A nanobody against a bacterial cyclase: predicted effects of mutations at a helical epitope

The surface of the cyclase covered by this nanobody was helical and mixed in character. Acidic side chains lay beside small nonpolar ones, with a histidine and a leucine between them. The binder approached it with its three variable loops (CDR1, CDR2 and CDR3) and one framework tryptophan. All structures and outcomes described here were computed; none was measured in an assay.

The target was the cyclase, or one domain of it: MATAIIEHWLEDYDRWLKVYTEHGPARVAAGMAGATVNQDVNDPNHAYVIKKDADLAAFKAFMDNPELKELMQAAGVKDIRVHIIGEGSVHDG
The starting binder was a single-domain antibody: QVQLQESGGGLVQAGGSLRLSCAASGSISSLSFRTWYRQAPGKQREWVATMSPRGTKFYASSVEGRFTLSRDNAKNTVYLQMNSLKPEDTAVYYCNLFDPDDTYWGQGTQVTVSS

A model of the two together, with the target as the first chain:
Amino acid sequence: MATAIIEHWLEDYDRWLKVYTEHGPARVAAGMAGATVNQDVNDPNHAYVIKKDADLAAFKAFMDNPELKELMQAAGVKDIRVHIIGEGSVHDG
Amino acid sequence: QVQLQESGGGLVQAGGSLRLSCAASGSISSLSFRTWYRQAPGKQREWVATMSPRGTKFYASSVEGRFTLSRDNAKNTVYLQMNSLKPEDTAVYYCNLFDPDDTYWGQGTQVTVSS
């Protein structure tokens, strides 16, 4: 299990969010439900989709799907950047 | 613009079968997803099944193995074959079409499963 962070650079956040929301059933079916969507505080068209406790094989299969790529391009996604990071720990201070 | 029309609902005894149809007309995008939702009285609308533009089929766990999607591209129609029906399948079934630009809903068709 890992945390996946997918940066999105978007033409229009509101248009992309409608498509993202409607695509929810495909995320449920892929085991990729429950991610948060977070906008950069200075750029509303720069968003971070954050999925905690991701199964990495399921994540790779979901992200490699050509239909997802076509849908995201049509929804105005200009680029993405994927980060895979481990489980977090808490430290004093 | 897209219009959706559901049909095939009705009353059936538990263990029986029904086939729902969702016919789409108008300007249908090649990136259209076709989805069935249902809503029982007093409950929130729940996802049932989705067909992707390329024909990949997804099902909610509560219906997997009992419900099957199919389509007829010449008629722009998606079908939901519902087998081994249970009283908890009783709901209004809505078809939905979404594409990158818009979302469309049908009016709904009632399915009632008696014990």

Residues are numbered sequentially along each chain. In the starting model, Leu31 and Phe33 of CDR1 packed against the target's Glu70 and against its His23 and Leu71, respectively. The framework residue Trp47 packed against the target's Pro25 and Val28. In CDR2, Ser52, Pro53 and Arg54 met the target's Glu67, Arg54 also paired with its Glu70, and Phe58 lay on its Ala26 and Ala29. In CDR3, Phe98 met the target's Glu22 and His23, Pro100 its Ala74, and Thr103 its Glu22. In each trial, mutations were made to the best design so far, called the parent.

Trial 1 tested Thr103Lys, which, compared with the parent, was predicted to reduce affinity for the target by a large margin. In CDR3 of the parent, Thr103 hydrogen-bonded to the target's Glu22 and packed against it. With lysine, the model no longer settled on a reliable binding arrangement. Opposite charges might have been expected to help here, so the contacts do not explain the loss. The parent was kept.

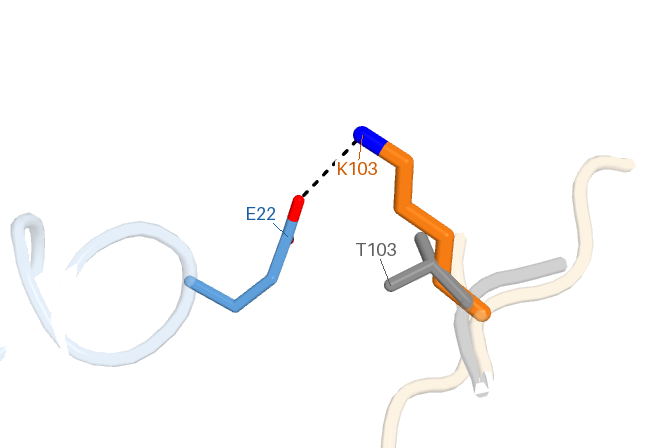
Close-up of Thr103Lys beside the target's Glu22, with the old side chain in gray, the new one in orange and the target's residue in blue. Only one of the repeated predictions is pictured each time, with dashes for its possible hydrogen bonds; only those that persist from model to model count as bonds in the text.

Trial 2 tested Arg54Phe, and the prediction in a word was worse, by a wide margin. In CDR2, Arg54 had formed a salt bridge with the target's Glu70 and packed on its Glu67, to which its backbone also hydrogen-bonded. No dependable pose remained with phenylalanine. The likely reason is that an uncharged ring cannot pair with an acid. The parent stood.

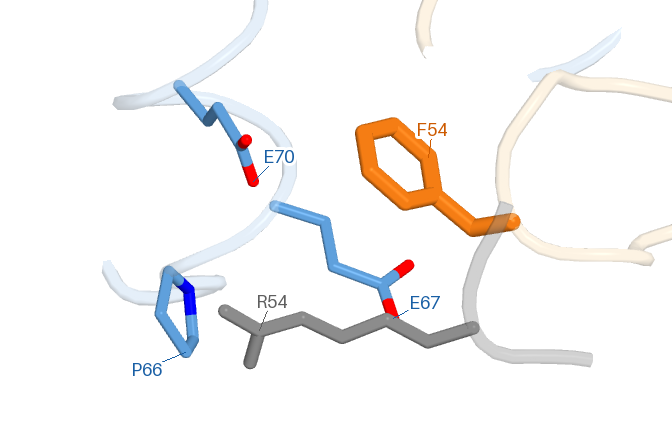
Close-up of Arg54Phe with the target's Pro66, Glu67 and Glu70.

Trial 3 tested Thr50Leu, and with it binding to the target was predicted likely to be better. In CDR2, Thr50 had made only slight contact with the target's Pro25, whereas Leu50 packed against it. Elsewhere, the binder's Thr103 gained a hydrogen bond to the target's Lys18. Leucine's larger nonpolar side chain probably suited the proline better. Thr50Leu was carried forward into the parent.

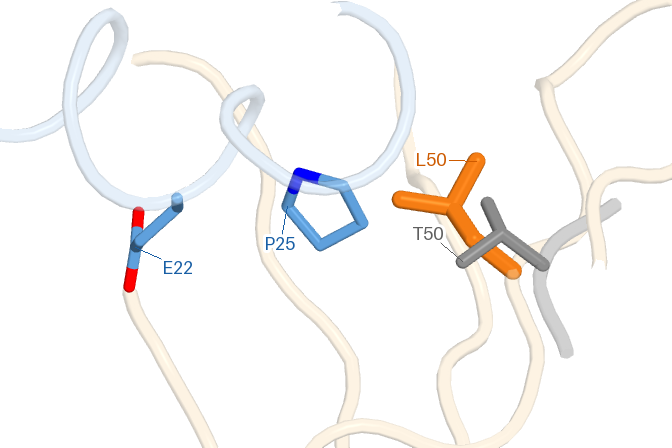
Close-up of Thr50Leu with the target's Glu22 and Pro25.

Trial 4 tested Asp99Gly, which was predicted to render the binder far less potent than the parent. In CDR3, the backbone of Asp99 had hydrogen-bonded to the target's Lys18. Glycine has a backbone too, yet the predicted complex lost its definition. Glycine's extra flexibility may have loosened the loop, though the contacts alone do not show this. The parent was unchanged.

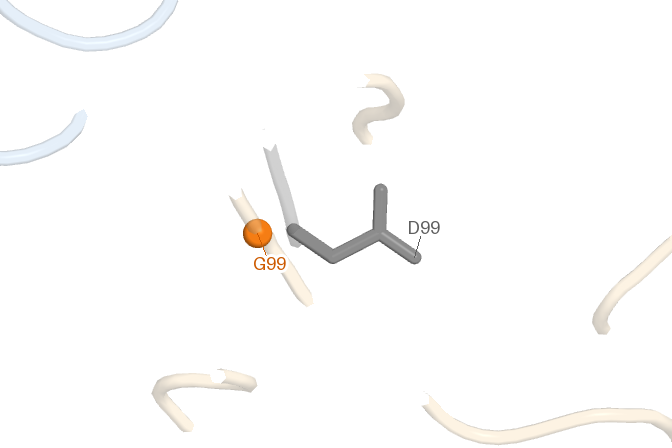
Close-up of Asp99Gly, where no target residue is near enough to be drawn.

Trial 5 tested Asp101Ser, which seemed, in the prediction, to diminish affinity, plainly but not drastically. In CDR3, Asp101 had formed a salt bridge with the target's Arg15. Ser101 kept no lasting contact with the target, and the binder's Phe58 also lost its packing on the target's Ala26. The missing negative charge is the probable cause, since serine cannot form a salt bridge. The parent was retained.

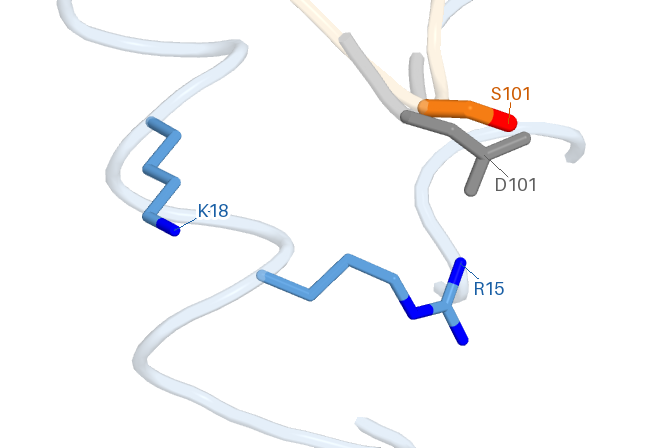
Close-up of Asp101Ser with the target's Arg15 and Lys18.

Trial 6 tested Phe58Leu, which, compared with the parent, was predicted to reduce affinity for the target severely. In CDR2, Phe58 had packed across the target's Ala26 and Ala29. With leucine, the model gave no trustworthy placement of the binder. Leucine is also nonpolar but smaller and not aromatic, so it may have covered the two alanines less fully. The mutation was not kept.

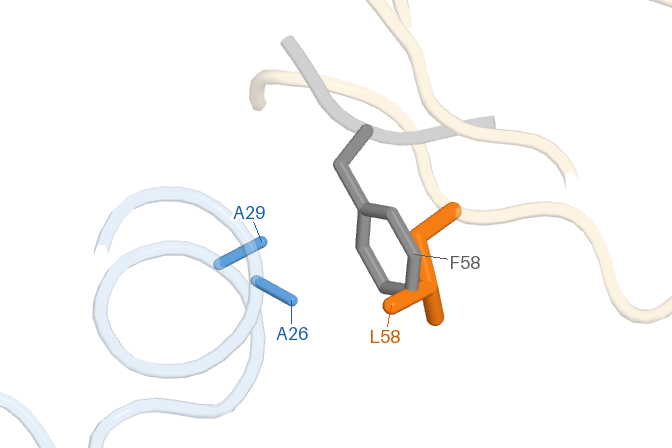
Close-up of Phe58Leu with the target's Ala26 and Ala29.

Trial 7 combined Ser52Tyr+Phe98Arg+Thr103Lys, and the prediction in a word was worse, again by a wide margin. In the parent, Ser52 hydrogen-bonded to the target's Glu67, Phe98 packed on its Glu22 and His23, and Thr103 hydrogen-bonded to its Lys18 and Glu22. None of these contacts could be relied on afterwards. Thr103Lys had failed alone in an earlier background, but the shares of the other two cannot be separated. The parent stayed in place.

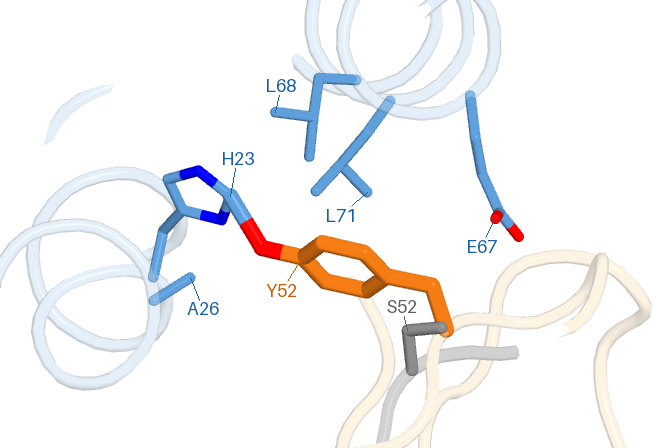
Close-up of Ser52Tyr with the target's His23, Ala26, Glu67, Leu68 and Leu71.

Trial 8 combined Phe33Glu+Phe58Tyr+Phe98Tyr, and with these changes binding to the target was predicted likely to be much poorer. The three phenylalanines had packed, in order, on the target's His23 and Leu71, on its Ala26 and Ala29, and on its Glu22 and His23. The interface became uncertain throughout. All three mutations added polarity to nonpolar side chains, which may have contributed, but the trial does not isolate any one of them. The parent remained.

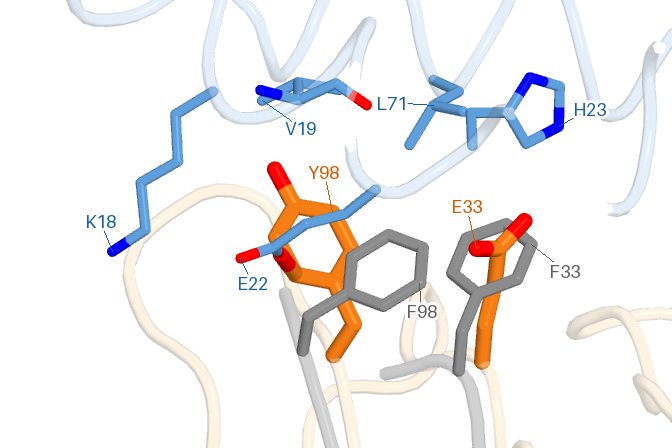
Close-up of Phe98Tyr and Phe33Glu with the target's Lys18, Val19, Glu22, His23 and Leu71.

Trial 9 tested Phe33Ile, which was predicted to render the binder far less potent than the parent. In CDR1, Phe33 had packed on the target's His23 and Leu71. Isoleucine is nonpolar as well, yet the binding pose was no longer defined. The loss of the aromatic ring is a plausible reason, and glutamate, tried here in the previous trial, lacked one too. The parent was kept.

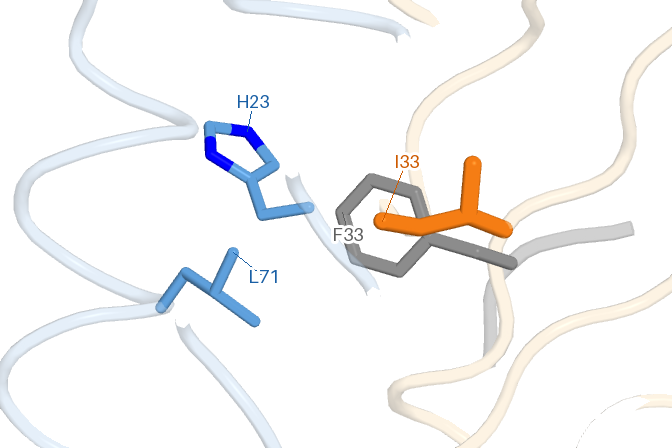
Close-up of Phe33Ile with the target's His23 and Leu71.

Trial 10 combined Leu50Thr+Pro53Tyr+Asp101Arg, which seemed, in the prediction, to diminish affinity greatly. Leu50 had packed on the target's Pro25, Pro53 had touched its Glu67 only lightly, and Asp101 had paired with its Arg15. The modelled arrangement fell into doubt. Arginine at 101 would set like charges together, a probable handicap, but the three effects cannot be divided. The parent was unaltered.

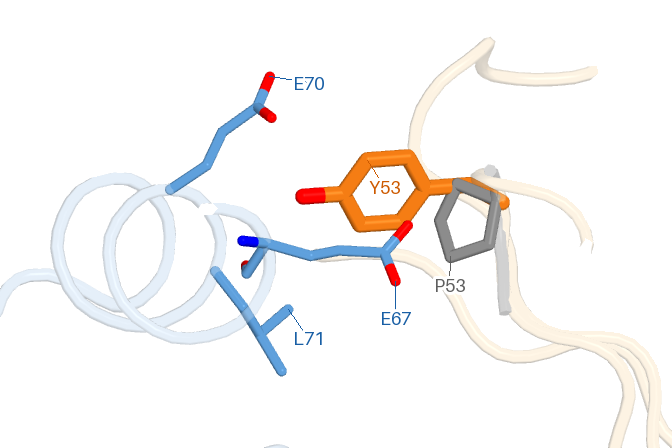
Close-up of Pro53Tyr, laid onto the earlier design's pose, with the target's Glu67, Glu70 and Leu71.

Trial 11 combined Leu31Phe+Arg54Gly+Asp99Ser, which, compared with the parent, was predicted to reduce affinity for the target by a large margin. Leu31 had packed on the target's Glu70, Arg54 had bound its Glu67 and Glu70, and the backbone of Asp99 had hydrogen-bonded to its Lys18. No firm pose survived. Removing arginine's charge probably hurt, as glycine has no side chain to replace it, but the other two mutations may also have mattered. The parent stood.

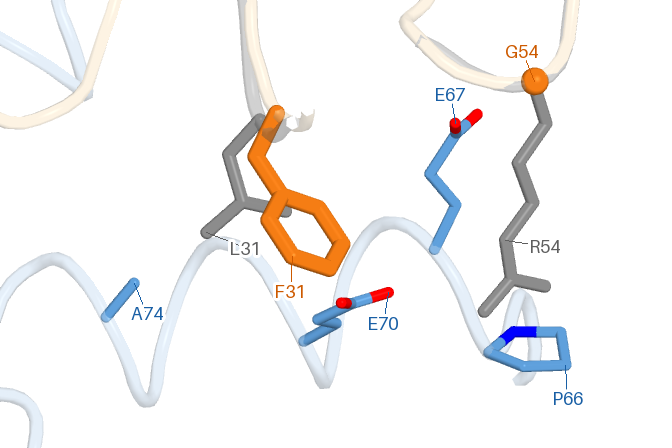
Close-up of Arg54Gly and Leu31Phe, laid onto the earlier design's pose, with the target's Pro66, Glu67, Glu70 and Ala74.

Trial 12 combined Phe98Met+Asp102Ser+Thr103Ser, and the prediction in a word was worse, markedly so. Phe98 had packed on the target's Glu22 and His23, the backbone of Asp102 had hydrogen-bonded to its Lys18, and Thr103 had hydrogen-bonded to both Lys18 and Glu22. The prediction no longer supported a definite interface. With three neighboring CDR3 positions altered together, the cause cannot be assigned. The parent was retained.

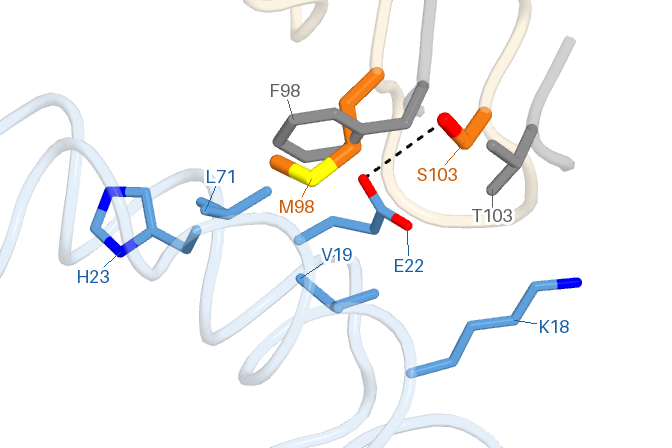
Close-up of Phe98Met and Thr103Ser with the target's Lys18, Val19, Glu22, His23 and Leu71.

Trial 13 tested Phe98Tyr, and with it binding to the target was predicted likely to be much poorer. Phe98 had packed on the target's Glu22 and His23, and tyrosine left that placement unresolved. The two side chains differ only by a hydroxyl group, so its added polarity or bulk may have been poorly tolerated. The mutation was set aside.

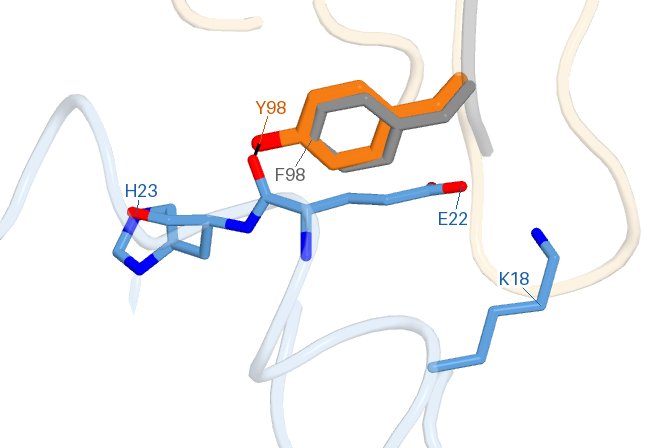
Close-up of Phe98Tyr with the target's Lys18, Glu22 and His23.

Trial 14 tested Arg54Thr, which was predicted to render the binder far less potent than the parent. Arg54 had again supplied the salt bridge to the target's Glu70, along with its packing and backbone hydrogen bond at Glu67. With threonine, confidence in the pose was lost. Threonine is polar but uncharged, which probably left Glu70 without a partner. The parent was unchanged.

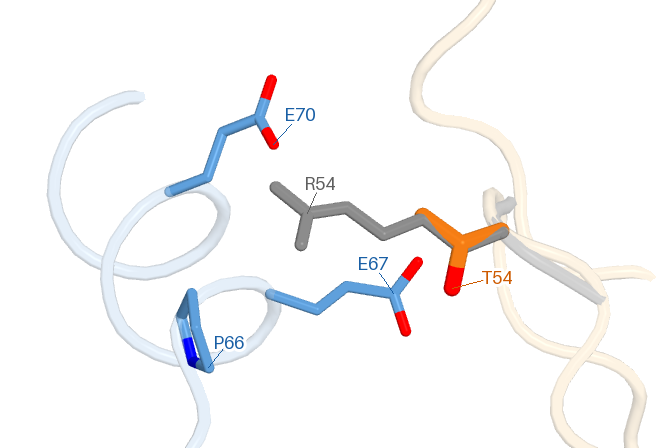
Close-up of Arg54Thr, laid onto the earlier design's pose, with the target's Pro66, Glu67 and Glu70.

Trial 15 tested Pro53Arg, which seemed, in the prediction, to diminish affinity strongly. In CDR2, Pro53 had made only marginal contact with the target's Glu67. A positive charge near that acid might have been expected to help, yet the model found no convincing pose. The contacts do not explain this result. The parent was kept.

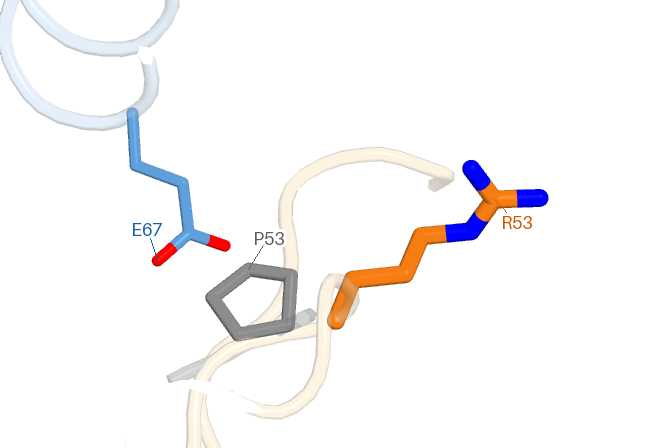
Close-up of Pro53Arg with the target's Glu67.

Trial 16 combined Arg54His+Phe98Glu+Pro100Ala, which, compared with the parent, was predicted to reduce affinity for the target by a large margin. Arg54 had bound the target's Glu67 and Glu70, Phe98 had packed on its Glu22 and His23, and Pro100 had packed on its Ala74. The complex could no longer be placed with confidence. Glutamate at 98 would bring a negative charge close to Glu22, a likely penalty, but no single mutation can be blamed. The parent remained.

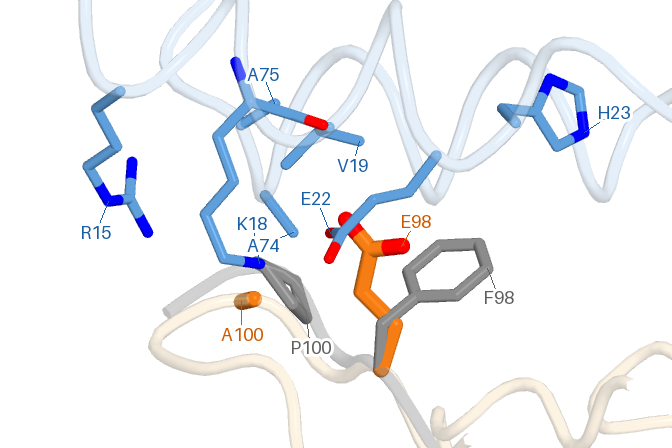
Close-up of Pro100Ala and Phe98Glu, laid onto the earlier design's pose, with the target's Arg15, Lys18, Val19, Glu22, His23, Ala74 and Ala75.

Trial 17 combined Ser29Pro+Asp99Thr+Pro100Val, and the prediction in a word was better. Residue 29 had no lasting target contact before or after, and the backbone of residue 99 kept its hydrogen bond to the target's Lys18. Pro100 had packed only on the target's Ala74; Val100 packed on Arg15, Val19, Ala74 and Ala75, and its backbone hydrogen-bonded to Lys18. The binder's Leu31 also gained packing on the target's Leu71. Valine's nonpolar side chain suits such neighbors, but the gain belongs to the three mutations jointly. All three were carried forward.

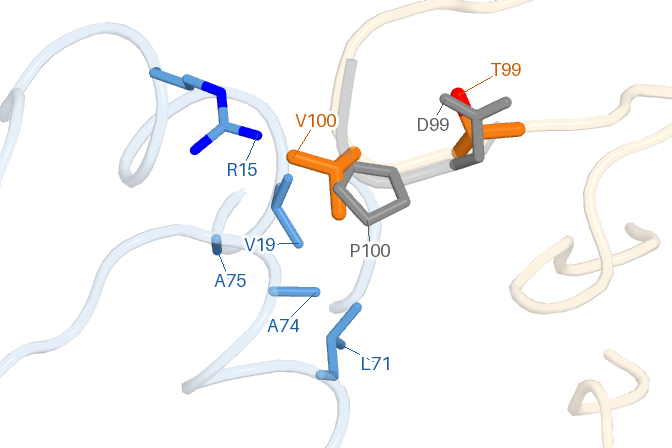
Close-up of Pro100Val and Asp99Thr with the target's Arg15, Val19, Leu71, Ala74 and Ala75.

The design from trial 17 was the best overall and was predicted to be far better than the starting binder, with a confident modelled interface. It carried Ser29Pro+Thr50Leu+Asp99Thr+Pro100Val: QVQLQESGGGLVQAGGSLRLSCAASGSIPSLSFRTWYRQAPGKQREWVALMSPRGTKFYASSVEGRFTLSRDNAKNTVYLQMNSLKPEDTAVYYCNLFTVDDTYWGQGTQVTVSS

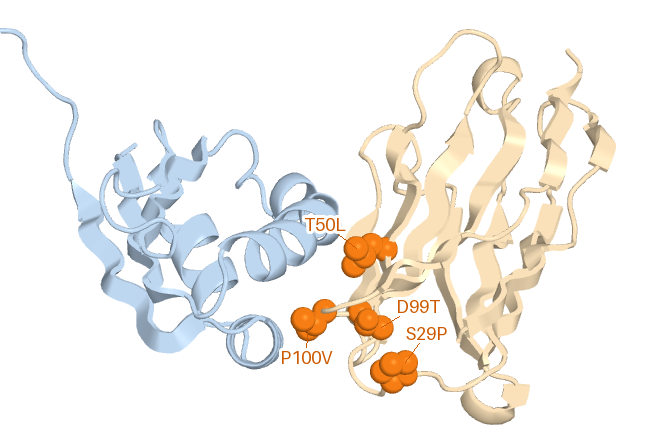
The whole final complex, with the target in pale blue, the binder in pale orange and the side chains that differ from the start as orange spheres.

Taken together, the predictions favored a binder that matched the mixed chemistry of this surface. At position 54, they favored arginine facing the target's Glu67 and Glu70: phenylalanine and threonine each failed alone, and glycine and histidine failed in combinations. At position 101, aspartate suited the target's Arg15, and its replacement by serine cost affinity. The aromatic positions were exacting. Phenylalanine was favored at 33 over isoleucine, at 58 over leucine and at 98 over tyrosine, so even conservative changes there are best avoided.

A nonpolar side chain was favored at position 50, where leucine covered the target's Pro25. Valine at 100 made broad contact beside the target's Ala74 and Ala75, although its benefit was never separated from that of its two companions. Threonine at 103 should be kept in preference to lysine, and proline at 53 in preference to arginine, even though simple charge pairing would suggest otherwise. At 99, glycine is to be avoided, while threonine was accepted as part of the final combination. The roles of Leu31, Ser52 and Asp102 remain less certain, because they were changed only alongside other residues.